Side-chain replacements in a minibinder against a MYND-type domain protein

The target is a MYND-type domain-containing protein from leotiomyceta.

Target sequence: MYQSRAPAAHNPGTNFRGPRGPLKHRCGLCLELKSKLLRCMGCQVVRYCSREHQVQHRQDHKSVCNKIKRYRSTVDREDHAIRNATPDFMTPANAFETNVGHFWSTLNTRDYMRARFELADTIRRLGTLDGVTEALDHMRDMLRLCRSDNMGIRHLVPAMMLQLDQDGECYDFVK

Starting minibinder, the first working design: MKKRFYVILNGKLYELSSLEDAKELIEKFDKENKFAERALTVVKDIKTGEIVLQFRYENGKLVEIR

Here is the predicted structure of the unmutated complex.
Amino acid sequence: MYQSRAPAAHNPGTNFRGPRGPLKHRCGLCLELKSKLLRCMGCQVVRYCSREHQVQHRQDHKSVCNKIKRYRSTVDREDHAIRNATPDFMTPANAFETNVGHFWSTLNTRDYMRARFELADTIRRLGTLDGVTEALDHMRDMLRLCRSDNMGIRHLVPAMMLQLDQDGECYDFVK
Amino acid sequence: MKKRFYVILNGKLYELSSLEDAKELIEKFDKENKFAERALTVVKDIKTGEIVLQFRYENGKLVEIR
Repeated sequence: MYQSRAPAAHNPGTNFRGPRGPLKHRCGLCLELKSKLLRCMGCQVVRYCSREHQVQHRQDHKSVCNKIKRYRSTVDREDHAIRNATPDFMTPANAFETNVGHFWSTLNTRDYMRARFELADTIRRLGTLDGVTEALDHMRDMLRLCRSDNMGIRHLVPAMMLQLDQDGECYDFVK
Repeated sequence: MKKRFYVILNGKLYELSSLEDAKELIEKFDKENKFAERALTVVKDIKTGEIVLQFRYENGKLVEIR
């Protein structure tokens, strides 16, 4: 794998836009603020102002929706595997009971952390309030489970806190 | 010096006096290849609470989000 940089891709001047507010619940199709929004039951992190808009958005949303559902299933499976592990020399019986803070010390905790990161990374990239809120919750819990941050996710947290108006928490986190 | 903006670059918080200063710092990081992979950059106006710029660093380039 190699990296190259296109000249236009590293010119922030062409990517700057005017002011944007903090994240709010918006329809995934029309982007309107509404008092009542229907949540996509598949991915759970996109909302619509009507079933008509959900149907209209389906083709653009289906791929990422299925990806999120798959990652949620994988996280559930890895969680179950940790909680029901057969203990041996290299594997604890339930790392959630014995290894909090050290979720990188065994292969099954690494598998779990990788799966959980893929879910969090995918839903935060949607840029919805639900997605960033859930992603932040995942990443904060992952840092609690793995204090050494072997996956290097700490740098993603402060910006999401600012996106969610958690300025005080952000300031405290980066100190 | 009066600070108006929070800027997150590579997970670190900077407090800057103007949007122009924030843009210059972002451009300097980009020019010097200092961005970490998947880094999330946010510029927030401290007084209004508005997110005025946000970017994701992916595959060697800044991609604006939202």

All structures and binding outcomes here were computed, and none was measured in a laboratory.

Under I8K and N10M, the predicted interface became far weaker. Binder I8, on the first strand, had rested against the target's P158, A159 and L162. The lysine instead hydrogen-bonded to the backbone of target D165, and M10 reached target L129, with the binder docked differently. A charged side chain probably suited that nonpolar patch poorly, though both replacements could have contributed.

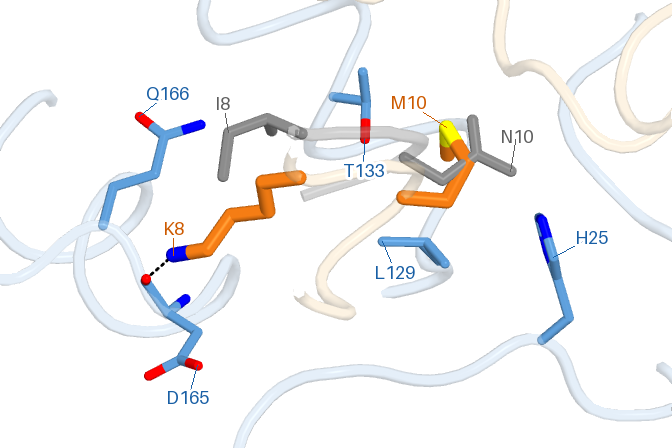
I8K and N10M near target L129 and D165, with the old binder laid onto the new pose (old side chains gray, new ones orange, target residues blue). Each close-up shows one of several predicted models, with close polar atoms joined by dashes; the discussion ignores those that don't recur across predictions.

Benchmarked against the working design, the Y6G, L13I and E64D variant ranked far lower for predicted binding. Glycine removed the first-strand ring that had covered the target's L162 and D167, and the shorter D64 lost the salt bridge to target R17. I13 still met target Y171 and V174. Binder E15 gained a hydrogen bond to target Y171, while binder F55 left target F16. Losing the tyrosine was a plausible cause, but it was not tested alone.

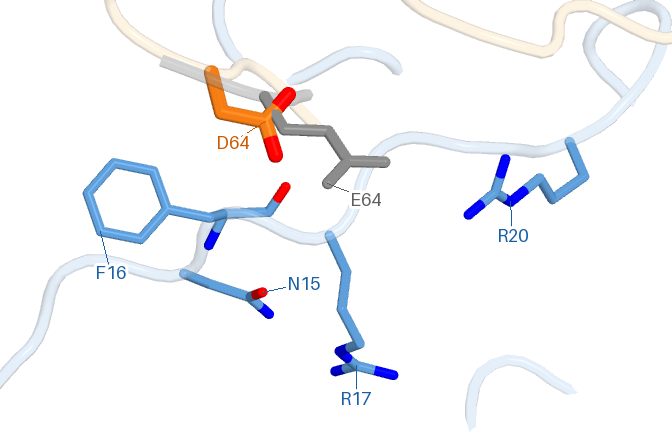
E64D with target N15, F16, R17 and R20.

When R56F and E64R were modeled, the complex was stabilized. Binder R56, on the fourth strand, had held a positive charge beside the target's R124 and R125. Phenylalanine lay against both, plausibly relieving repulsion while offering a flat face to the arginines. The pose shifted, and R64 gave up the salt bridge to target R17 for contact with target Q3. Their separate contributions were unknown, and both were carried into the working design.

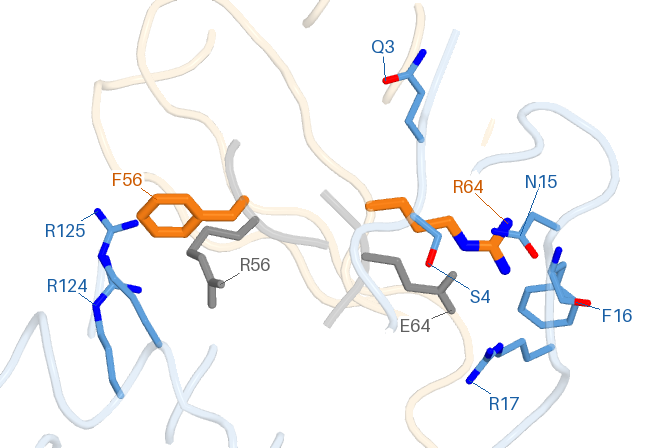
R56F and E64R with target Q3, R17, R124 and R125.

With R38A, L40V and E50V, the interface was predicted to weaken. Binder R38, on the third strand, had leaned on the target's F117, formed a salt bridge with D121 and made a backbone hydrogen bond to R124. Alanine kept none of these, which seemed the likeliest cost. In a shifted pose, V40 still touched target A159, and loop position 50 moved from target P19 and G21 to R20.

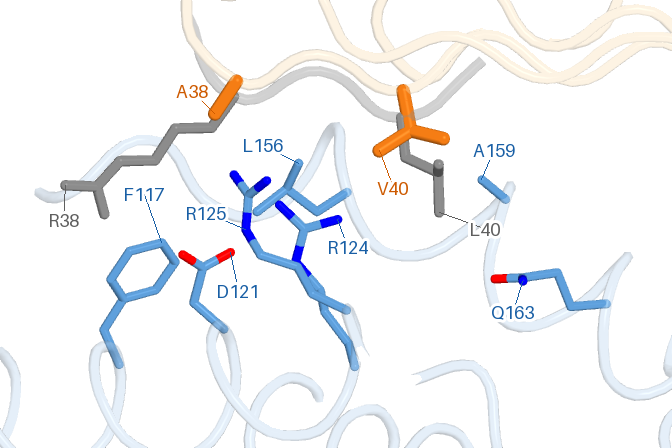
R38A and L40V with target F117, D121, R124 and A159.

The I26W, I51L and F56Q variant ranked below the working design for predicted binding. As the pose shifted, W26 on the binder's helix reached target Q3, and L51 settled against target Q163. Q56 stayed against target R125 and hydrogen-bonded to R124. These new contacts may not have repaid the loss of the aromatic ring, although the bulky tryptophan could also have been responsible.

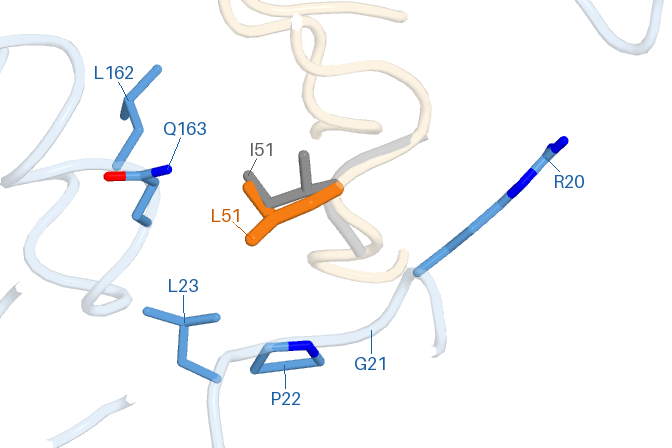
I51L with target R20, G21, L162 and Q163.

Modeling K44S and E58L greatly destabilized the complex, and no reliable binding pose emerged. Binder K44, on the third strand, had formed salt bridges with the target's D165 and D167 and a hydrogen bond to the backbone of L162. Binder E58 had paired with target R125. Neither serine nor leucine can supply those charges, so the pairings probably helped locate the binder, though their individual importance remained unresolved.

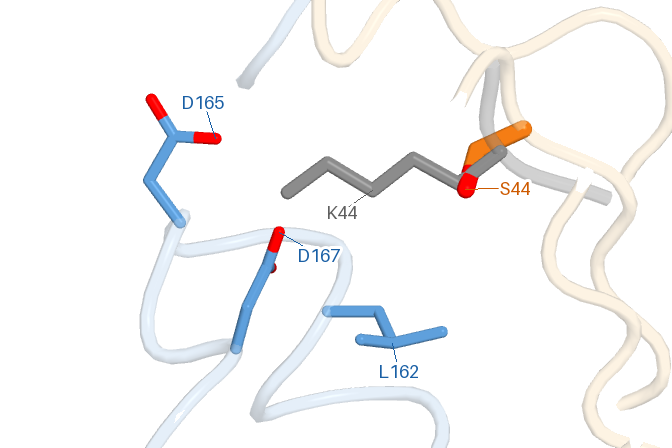
K44S with target L162, D165 and D167, the variant laid onto the earlier design's pose.

Under E27I, A39V and L62K, the computed interface became weaker. Binder L62, on the fifth strand, had rested on target Y2, whereas the lysine only grazed target F16. V39 gained contact with target H155, and I27 brushed target P12. The pose shifted, and binder R38 lost its backbone hydrogen bond to target R124. These scattered changes did not point to one cause.

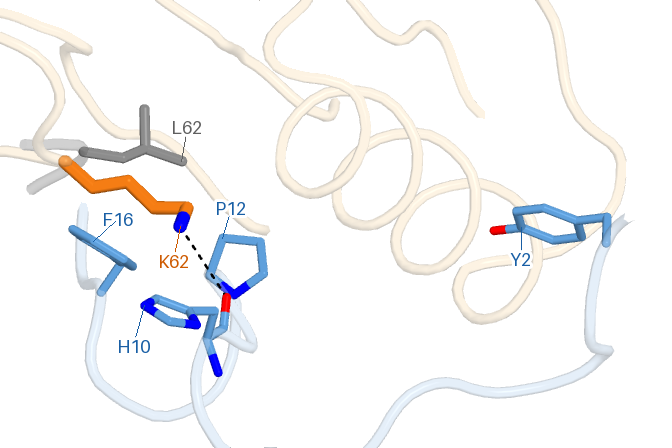
L62K with target Y2, H10, P12 and F16.

Against the working design, the L13F, L40I and E50N variant ranked lower for predicted binding. F13, on the second strand, added target C170 to its contacts with Y171 and V174. I40 added target R124 to A159, and N50 hydrogen-bonded to the backbone of target G21. However, the pose shifted and binder R38 again lost its backbone bond to target R124. The new shapes may have touched more of the target while seating the sheet less well.

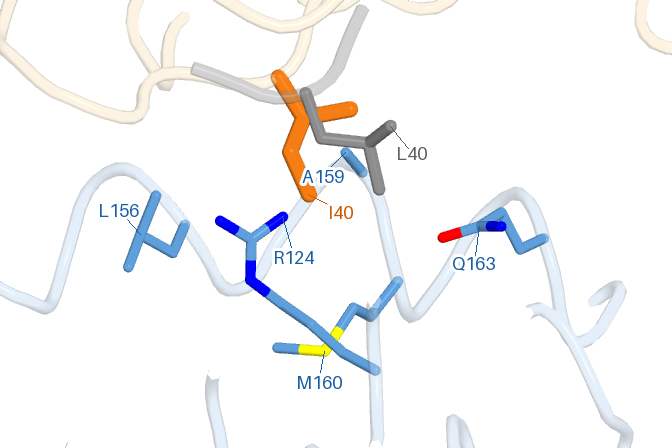
L40I with target R124, L156, A159, M160 and Q163.

When I26V, E50Q and V52M were modeled, the complex was stabilized. Binder positions 26 and 52 had made no steady target contact. In a shifted pose, V26 met target T14, while M52, on the fourth strand, reached target F16 and P19. Q50 kept contact with target P19 and hydrogen-bonded to the backbone of G21, and binder L19 also came against target F16. Fuller coverage of this target loop, helped by methionine's flexible nonpolar chain, probably explained the gain. All three replacements joined the working design.

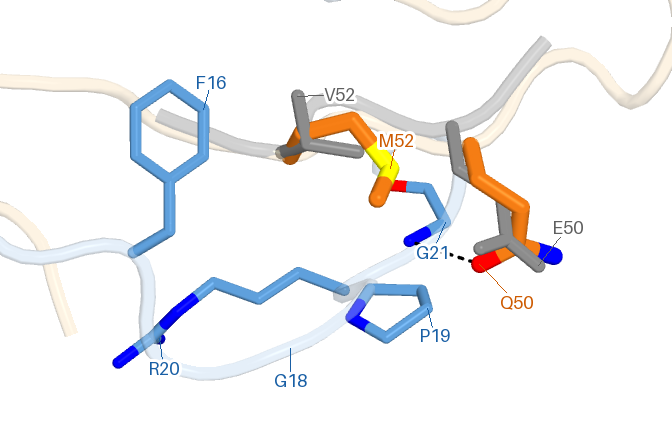
E50Q and V52M with target F16, G18, P19, R20 and G21.

With A36I, T41V and R66Q, the predicted interface weakened and the binder docked differently. Binder R66, at the chain's end, had made a backbone hydrogen bond to target R20, whereas Q66 merely skimmed target R124. Neither I36 nor V41 held a steady target contact, and T41 had held none before. The contacts did not explain why the binder moved.

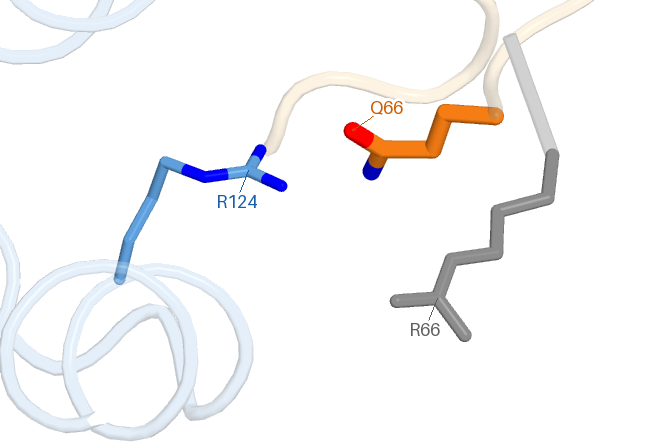
R66Q with target R124, the old binder laid onto the new pose.

The I8V, A36I and R66Q variant ranked about level with the working design for predicted binding and was not kept. V8 retained the target's P158, A159 and L162, suggesting that a slightly smaller nonpolar group sufficed. I36 met target H155, and Q66 lost the backbone bond to target R20. Since two replacements were shared with the previous variant, T41V became the suspect there, unless I8V was compensating here.

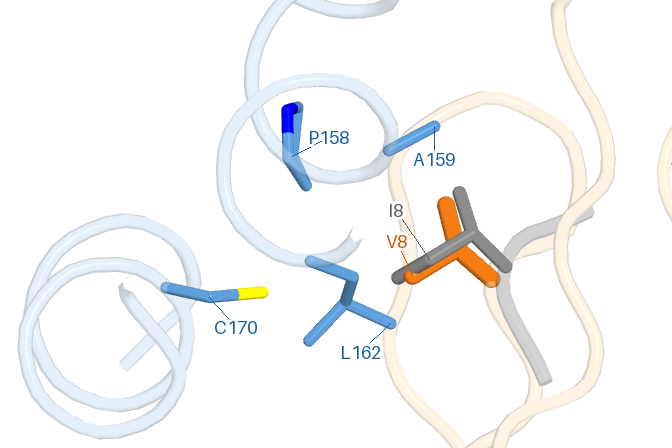
I8V with target P158, A159, L162 and C170.

In the model, L19A and F56Y greatly destabilized the complex. Shortening binder L19, on the helix, nearly removed its contact with target F16. Y56 stayed against target R125 but no longer covered R124, and binder Y6 lost target D167. The added hydroxyl may have changed how the ring sat, but the missing leucine could equally have mattered.

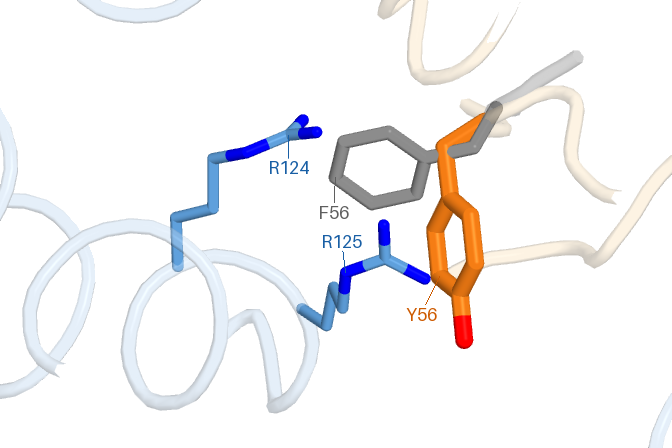
F56Y with target R124 and R125.

Under A36F and V42A, the interface was predicted to become far weaker. Binder V42, on the third strand, had spanned the target's A159 and L162, while alanine reached only A159. F36, in a loop, gained contact with target H155, and binder R38 lost its backbone bond to target R124. A gap in the central nonpolar patch was a reasonable explanation, though the new ring may have contributed.

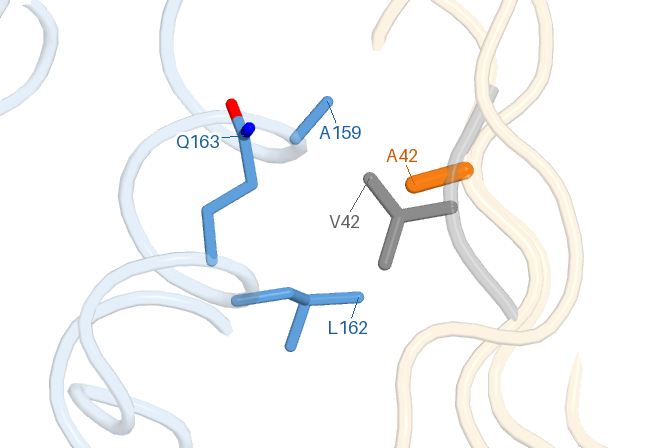
V42A with target A159, L162 and Q163.

Compared with the working design, the F55N, L62E and R66K variant ranked about the same for predicted binding and was not carried forward. Binder F55 and L62 had both touched target T14, and their polar replacements only skirted the loop around target N15 and R17. K66 made no steady contact. The pose shifted, letting binder I51 meet target F16, L53 meet target R17, and M52 form a backbone-to-backbone hydrogen bond with target G18. Those gains may have offset the losses.

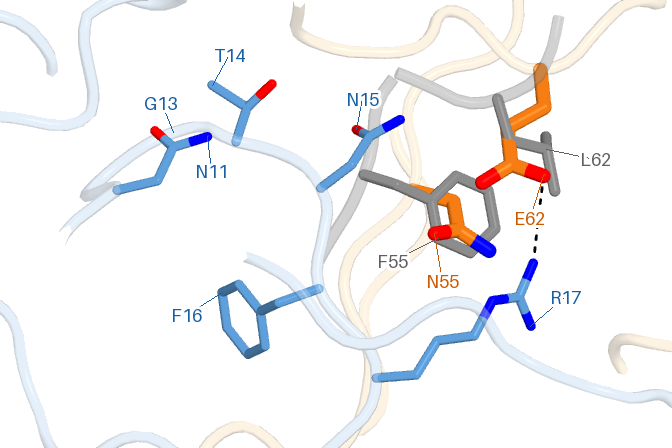
L62E and F55N with target G13, T14, N15, F16 and R17.

When I8W, V43I and L62V were modeled, the complex was greatly destabilized. W8 kept the target's P158 and A159, reached V174 and hydrogen-bonded to the backbone of H155, but lost L162. Binder position 43 made no steady contact before or after, and V62 kept target G13 but lost T14. Tryptophan was probably too bulky for a site where valine had been tolerated, although it was not tested alone.

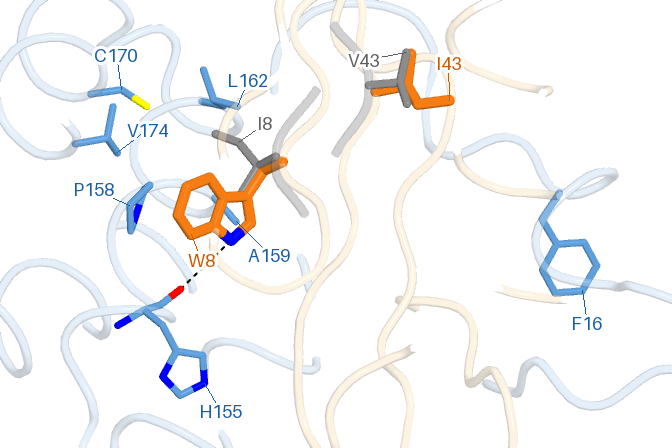
I8W and V43I with target F16, H155, P158, A159, L162 and V174.

The best design overall carried I26V, E50Q, V52M, R56F and E64R. Its predicted binding ranked far above the start, and its interface was modeled with confidence.

Final sequence: MKKRFYVILNGKLYELSSLEDAKELVEKFDKENKFAERALTVVKDIKTGQIMLQFFYENGKLVRIR

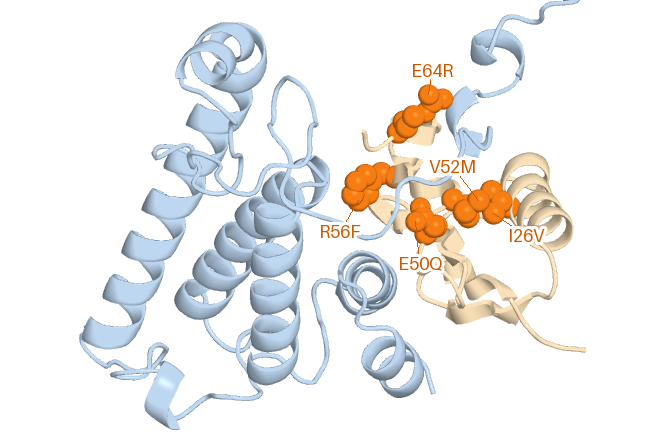
The final complex, with the target pale blue, the binder pale orange and side chains that differ from the start as orange spheres.

The predictions favored close nonpolar coverage of the target's P158, A159 and L162, supplied by binder Y6, isoleucine or valine at 8, L40 and V42, with L13 against target Y171 and V174. Around that patch they favored complementary charges: binder K44 for target D165 and D167, R38 for target D121, and E58 for target R125. Beside target R124 and R125, the favored design had phenylalanine at 56. Along the target loop from T14 to G21, it used nonpolar L19, V26 and M52, plus a hydrogen bond from Q50, while binder positions 55, 62 and 66 appeared more forgiving.

Because replacements came in groups, the cautions are inferences. The predictions argued against charge or great bulk at binder position 8, trimming Y6, L19 or V42, putting valine or isoleucine at 40, making position 56 more polar, and removing the charges at 38, 44 and 58.